The target is a putative nucleic acid-binding Zn ribbon protein from Leucobacter.

Target sequence: MLESVVVDMGWSSELEQARIIEEWPAFVGTATAEHTTVTGIRDGVLEIQCDSTTWATELRRLRAEMLTRLLTEYPDSEIRDLRFRAPGAPSWRHGPRVVPGRGPRDTYG

Starting antibody Fv, numbered sequentially along each chain: VH: QVQLVQSGAEVKKPGASVKVSCKAFGYTFTKAATHWVRQAPGQGLEWVGWIRMDSGKINYAQKFQGRVTMTRDTSISTAYMELSRLRSDDTAVYYCARPGEGNIHPAIWGQGTMVTVSS VL: DIQMTQSPSSVSASVGDRVTIACRASESVSALLNWYQQRPGKAPQLLIYALSTLQSGVPSRFSGSGSGTDFTLTINSLQPEDFATYYCQQYYNNLYTFGGGTKLEIK

The two are predicted to dock like this:
Amino acid sequence: MLESVVVDMGWSSELEQARIIEEWPAFVGTATAEHTTVTGIRDGVLEIQCDSTTWATELRRLRAEMLTRLLTEYPDSEIRDLRFRAPGAPSWRHGPRVVPGRGPRDTYG
Amino acid sequence: QVQLVQSGAEVKKPGASVKVSCKAFGYTFTKAATHWVRQAPGQGLEWVGWIRMDSGKINYAQKFQGRVTMTRDTSISTAYMELSRLRSDDTAVYYCARPGEGNIHPAIWGQGTMVTVSS
Amino acid sequence: DIQMTQSPSSVSASVGDRVTIACRASESVSALLNWYQQRPGKAPQLLIYALSTLQSGVPSRFSGSGSGTDFTLTINSLQPEDFATYYCQQYYNNLYTFGGGTKLEIK
């Protein structure tokens, strides 16, 4: 019965996704955690905002290795990819302060 | 030292079932899947599926859906693969494999179990 | 399921040669690609995981590379112990698919 209850956690994907967000600093380490924020999980993609283009570029180089570690630690999470966003991707949908009918030019690195 | 020891060779007739066992020694990574991979004589590797030892969650290759059943007994650290409605092209060596520590990839392999299906 | 195609199916080479083995996926696998070595009569051994990361104990003459759907294993100075069959394997979405293998034979 106790073993059956543990195995029957039918919400293990949602639990593990929530744990990824909570445990992000421990997973990536303090230095990386100071420069990254998990912004969500969308369609199995873990989205991470970086505070510099340098951090985004370097983490993208490590994406496959990080994803492999993530699948090891959170095998029920149903995560299929990581996305690292650089700063400087402004929302062109932001209020009347943007010029109507023209989005900002994409300058992503 | 981590070892996977499989059950002995089997000879079966078409239409029968076979159940292969895979016992782990010295292995402590409880979230790891046990993978089953087969290799027909002179042929390449073919992934059959995996089973999680902690939960019993399974994932099968589409080719084997409906004919394969994977189970485990955590009290003796043993995984099982049963293949039903055997046919001659199921003749193969069946390997179990588990990840090494800190990884999800099959890295530690059993010795293989020869299953021969013949009339 | 994602299909993996390897080429060539076999290659003959001499000790000291540089050998490349290609692997193509039917769709993107997000660089979640492994390479295995299998010597005759033995179980496979993991060489490379996550596209390019060498498994512990694997000599640096082995390297993996690629992007999108096209992947390559390179052996930069073939040694006698390297004559074996090599398999790529993708693991995207916790589904595993091997390529058909490439047999590396001594010339």

All structures and effects described here are computed predictions that have not been checked by experiment.

## Design 1: H:Gly102 and L:Tyr92

Replacing heavy-chain (H:) and light-chain (L:) residues together, H:glycine 102 to tyrosine and L:tyrosine 92 to arginine, is expected to reduce affinity greatly. In the starting baseline, H:Gly102 only grazes target Thr72, while L:Tyr92 lies against target Arg80 and hydrogen-bonds to it. The variant cannot be placed reliably, so its contacts are unknown. An arginine facing Arg80 could be repelled, but either replacement may be responsible. Neither is kept.

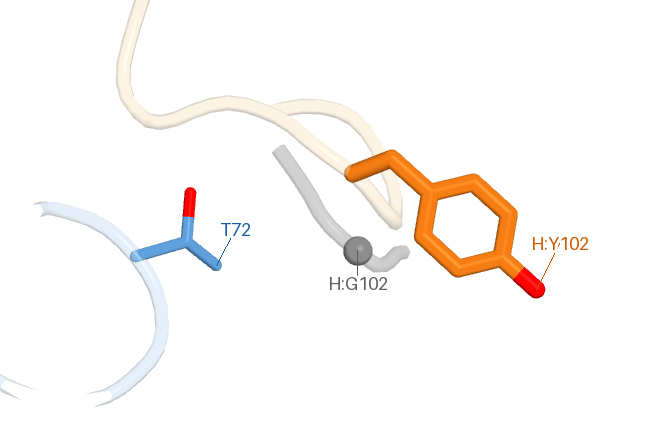
H:glycine 102 to tyrosine near target Thr72, overlaid on the baseline pose, with the old side chain gray, the new one orange and the target blue. Here and below, any dashes link polar atoms that lie close in one sampled model; the description keeps to bonds found in a majority of the models.

## Design 2: L:Leu51

With L:leucine 51 to aspartate, predicted affinity is higher. The leucine, in CDR-L2, has no consistent contact with the target, whereas the aspartate rests against Ala64 in a target helix. Its negative charge may also suit nearby target Arg63, although no salt bridge appears. Elsewhere, L:Tyr92 loses its packing against target Arg80. This design becomes the baseline.

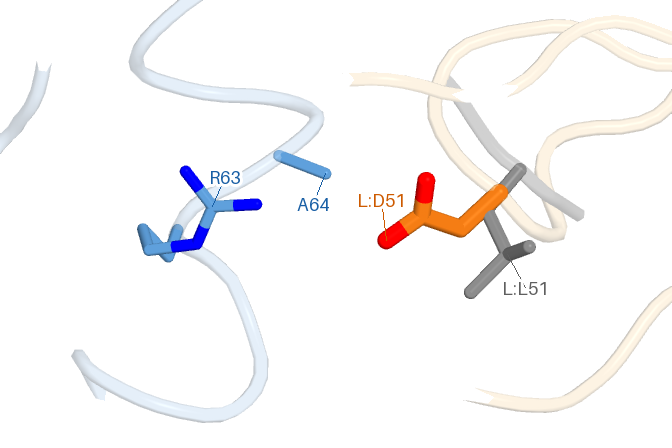
L:leucine 51 to aspartate, beside target Arg63 and Ala64.

## Design 3: H:Ile104 and L:Asn93

Combining H:isoleucine 104 to valine with L:asparagine 93 to glutamine gives much lower predicted affinity. In the baseline, H:Ile104 of CDR-H3 sits against Leu71 and Thr72 of the target helix, and L:Asn93 of CDR-L3 lies against target Arg80. No dependable pose emerges for the variant. Shortening the isoleucine may loosen a hydrophobic fit, or the longer glutamine may be hard to accommodate. The baseline stands.

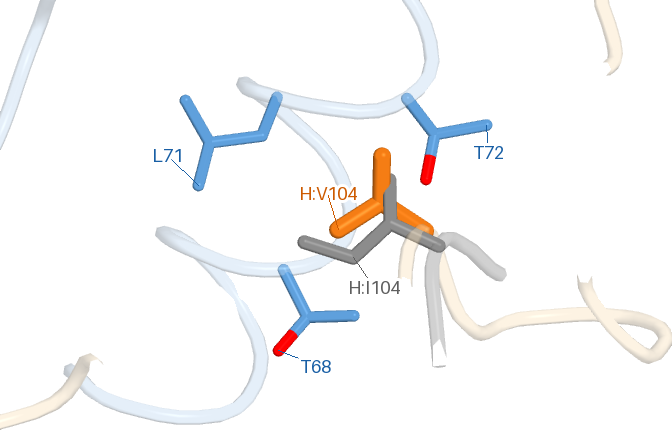
H:isoleucine 104 to valine, with target Thr68, Leu71 and Thr72.

## Design 4: H:Ile104 and L:Asp51

H:isoleucine 104 to valine, now paired with L:aspartate 51 to valine, is expected to reduce affinity sharply. The original residues contact target Leu71 and Thr72, and Ala64, respectively, but the variant's placement is too uncertain to read. The replacement shared with design 3 casts suspicion on H:Val104, though it is not tested alone. Both replacements are dropped.

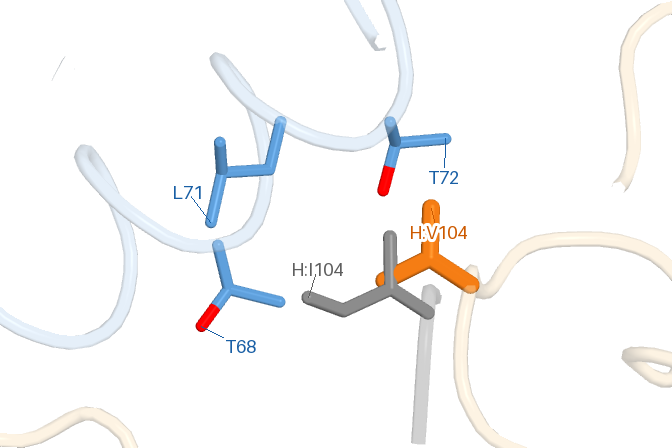
H:isoleucine 104 to valine, facing target Thr68, Leu71 and Thr72.

## Design 5: H:Gly102 and L:Tyr92

Predicted affinity is lower after H:glycine 102 to threonine and L:tyrosine 92 to phenylalanine. The threonine brushes target Thr68 and Thr72, adding little to the glycine's marginal contact. Phenylalanine lacks tyrosine's hydroxyl, and the hydrogen bond to target Arg80 gives way to a faint touch. That loss is a plausible cause, but the pose also shifts, and the replacements cannot be separated. The baseline is retained.

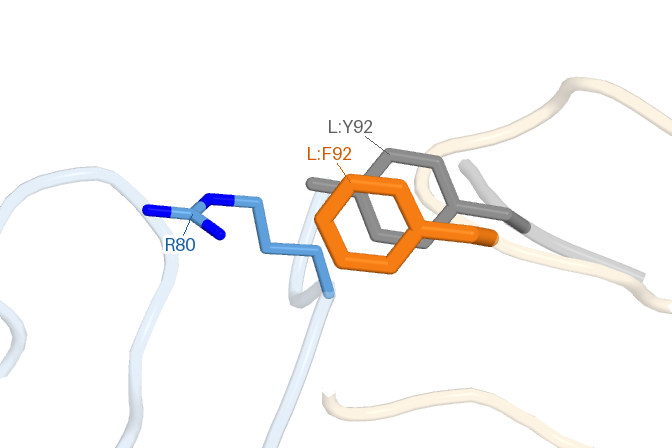
L:tyrosine 92 to phenylalanine, next to target Arg80.

## Design 6: L:Val29 and L:Asn94

Together, L:valine 29 to threonine and L:asparagine 94 to lysine are expected to enhance affinity. Position L:29, in CDR-L1, has no stable target contact before or after. In CDR-L3, however, the previously unengaged position L:94 now forms a salt bridge with Glu78 in a target loop. Lysine's reach and positive charge offer a likely explanation, although an indirect contribution from L:Thr29 remains possible. Both enter the baseline.

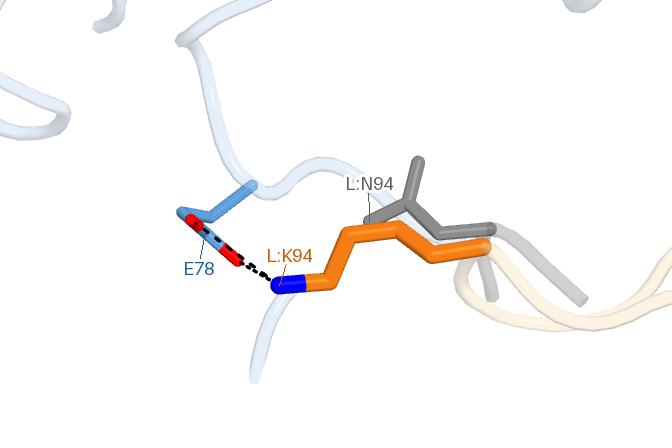
L:asparagine 94 to lysine, with target Glu78.

## Design 7: H:Lys31 and H:Arg52

The pair H:lysine 31 to threonine and H:arginine 52 to glutamine lowers predicted affinity. Both original side chains, in CDR-H1 and CDR-H2 respectively, lean on Pro75 in the target loop, and H:Arg52 also forms a salt bridge with target Asp76. The threonine loses steady contact, while the neutral glutamine only skims Pro75. Lost reach and lost charge probably matter here, and neither replacement is carried forward.

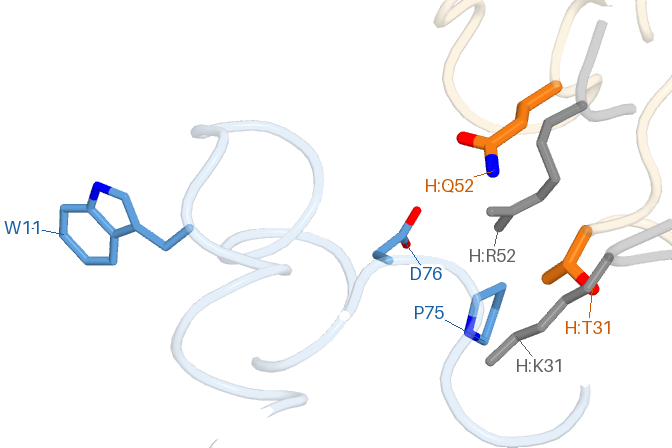
H:arginine 52 to glutamine and H:lysine 31 to threonine, with target Trp11, Pro75 and Asp76.

## Design 8: L:Asp51

The reversion L:aspartate 51 to leucine is expected to reduce affinity. This time the leucine rests against target Ala64 just as the aspartate does, so that contact does not explain the difference. The result agrees with design 2 and suggests that aspartate's charge or smaller size suits the site. L:Asp51 stays.

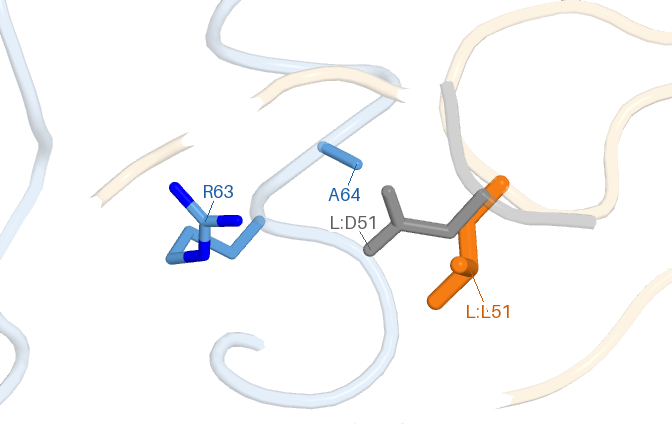
L:aspartate 51 to leucine, beside target Arg63 and Ala64.

## Design 9: H:Ile104 and L:Lys94

With H:isoleucine 104 to serine and L:lysine 94 to alanine, predicted affinity is far lower. The baseline residues supply packing against target Leu71 and Thr72 and the salt bridge to target Glu78. The variant has no trustworthy pose, but a small polar serine seems a poor substitute for isoleucine's hydrophobic bulk, and alanine cannot form a salt bridge. The baseline is unchanged.

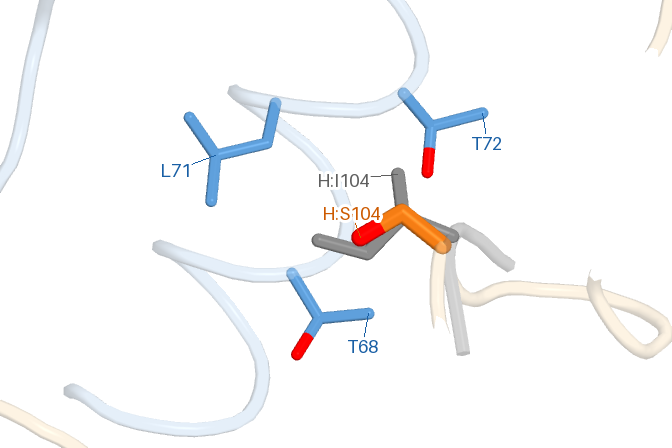
H:isoleucine 104 to serine, overlaid on the baseline pose, with target Thr68, Leu71 and Thr72.

## Design 10: H:His105 and L:Ala31

Introducing H:histidine 105 to phenylalanine and L:alanine 31 to valine yields higher predicted affinity. Where the CDR-H3 histidine hardly reaches target Thr68, the more hydrophobic phenylalanine settles against it. Position L:31 keeps its backbone hydrogen bond to target Arg63. Closer packing on the helix may account for the gain, though the valine could also contribute. Both replacements join the baseline.

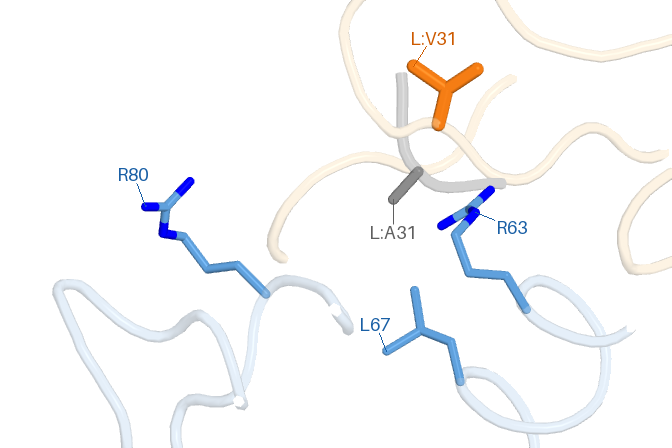
L:alanine 31 to valine, with target Arg63, Leu67 and Arg80.

## Design 11: L:Ser30 and L:Ala50

L:serine 30 to tyrosine plus L:alanine 50 to asparagine is expected to reduce affinity markedly. The serine packs against and hydrogen-bonds to Asp81 in a target strand, while the tyrosine keeps only the packing. The asparagine preserves the contact with target Ala64 and adds a hydrogen bond to target Thr68. A new bond therefore guarantees nothing: the lost one, or crowding by larger side chains, may outweigh it. Neither replacement is kept.

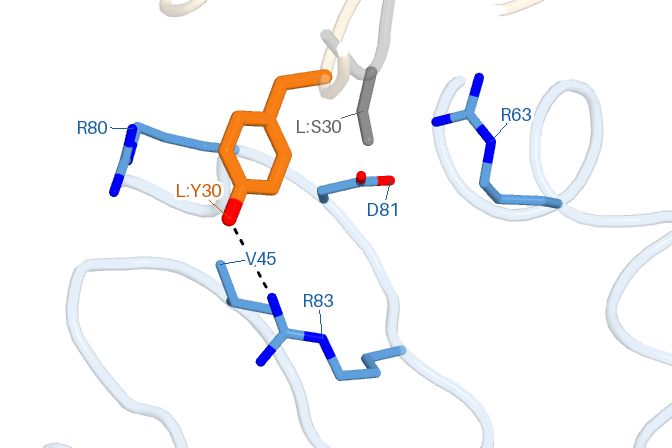
L:serine 30 to tyrosine, among target residues including Arg63, Arg80 and Asp81.

## Design 12: H:Arg52

On its own, H:arginine 52 to methionine gives lower predicted affinity. Methionine is long and flexible but uncharged, so the salt bridge to target Asp76 disappears, and packing against target Pro75 dwindles to a light touch. This single replacement shows that the predictions favor H:Arg52, probably for both charge and packing. The arginine remains.

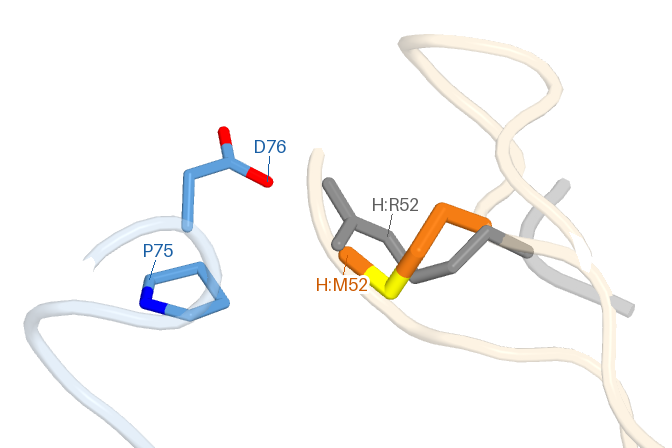
H:arginine 52 to methionine, near target Pro75 and Asp76.

## Design 13: H:Asn103 and L:Tyr49

H:asparagine 103 to tyrosine with L:tyrosine 49 to phenylalanine is expected to reduce affinity. At H:103, the old and new side chains alike merely graze target Thr68 and Thr72. The framework residue L:Tyr49 lies against Thr68, a contact that phenylalanine does not sustain. This loss may contribute, and a new backbone hydrogen bond from H:Gly102 to target Thr72 apparently does not compensate. The baseline holds.

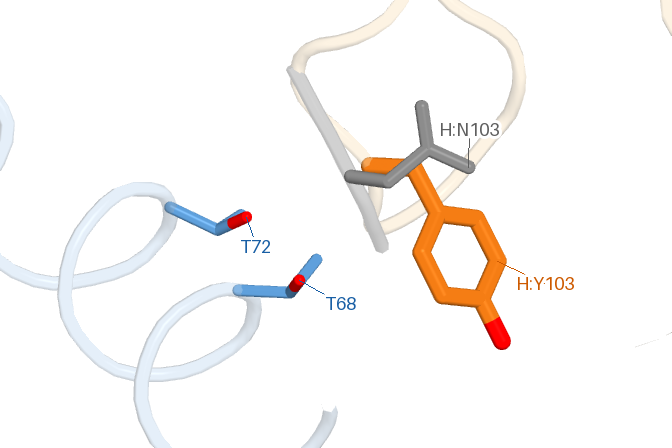
H:asparagine 103 to tyrosine, with target Thr68 and Thr72.

## Design 14: H:Arg52 and L:Tyr92

After H:arginine 52 to tryptophan and L:tyrosine 92 to aspartate, predicted affinity is lower. Tryptophan maintains packing against target Pro75 but forfeits the salt bridge to Asp76. Aspartate might seem a natural partner for target Arg80, yet it scarcely meets it, perhaps being too short, and the tyrosine's hydrogen bond is lost. Either loss could matter, and both replacements are discarded.

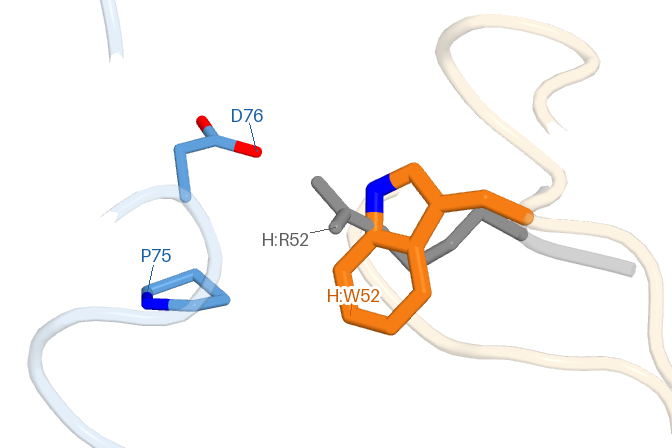
H:arginine 52 to tryptophan, beside target Pro75 and Asp76.

## Design 15: H:Gly102

H:glycine 102 to histidine leaves predicted affinity about the same. Both residues make only glancing contact with target Thr68 and Thr72. The position thus seems to tolerate a larger side chain, which hints that the L:Tyr92 replacements mattered in designs 1 and 5. The baseline keeps its glycine.

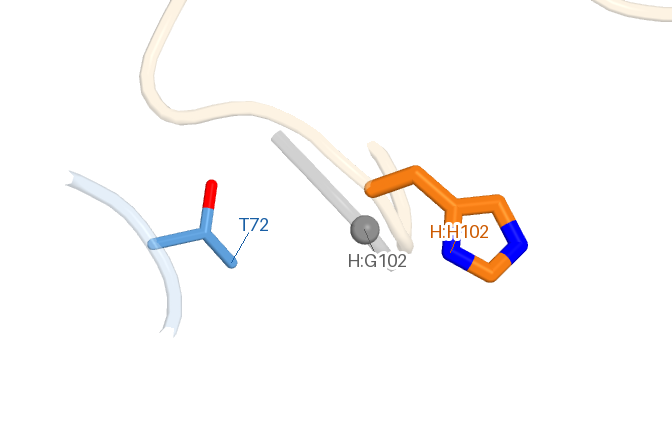
H:glycine 102 to histidine, near target Thr72.

## What the target wants from a binder

The best overall is design 10, with much higher predicted affinity than the starting antibody and a confidently modelled interface. It carries H:Phe105, L:Thr29, L:Val31, L:Asp51 and L:Lys94.

Final sequence: VH: QVQLVQSGAEVKKPGASVKVSCKAFGYTFTKAATHWVRQAPGQGLEWVGWIRMDSGKINYAQKFQGRVTMTRDTSISTAYMELSRLRSDDTAVYYCARPGEGNIFPAIWGQGTMVTVSS VL: DIQMTQSPSSVSASVGDRVTIACRASESTSVLLNWYQQRPGKAPQLLIYADSTLQSGVPSRFSGSGSGTDFTLTINSLQPEDFATYYCQQYYNKLYTFGGGTKLEIK

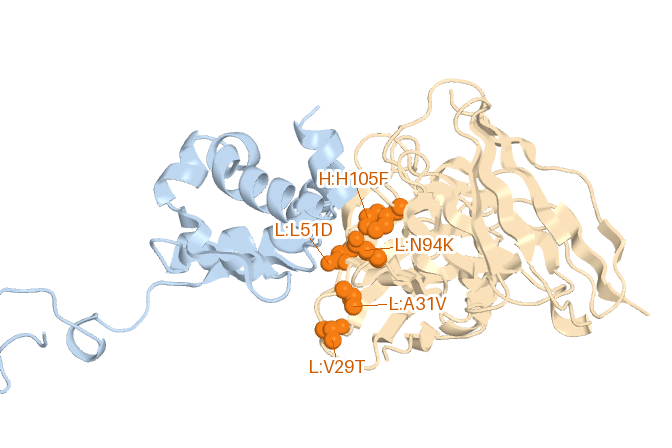
The final complex, with the target pale blue, the binder pale orange and the side chains that differ from the start as orange spheres.

Along the target helix, the predictions favor hydrophobic and aromatic packing: H:Ile104 on Leu71 and Thr72, L:Tyr91 on Leu71, H:Phe105 and L:Tyr49 on Thr68, and L:Leu32 on Ala64 and Leu67. Target Ala64 also meets the small L:Ala50 and position L:51, where aspartate is preferred to leucine.

Along the target's following loop and strand, they favor long, positively charged side chains and hydroxyl groups. H:Arg52 and H:Lys57 pair with Asp76, L:Lys94 pairs with Glu78, and H:Lys31 joins H:Arg52 against Pro75. L:Tyr92 and L:Ser30 hydrogen-bond to Arg80 and Asp81, respectively.

The predictions argue most directly against neutral replacements of H:Arg52 and against leucine at L:51. They also discourage shrinking H:Ile104, replacing L:Tyr92 or L:Tyr49, and enlarging L:Ser30 and L:Ala50 together, although that evidence comes only from paired replacements.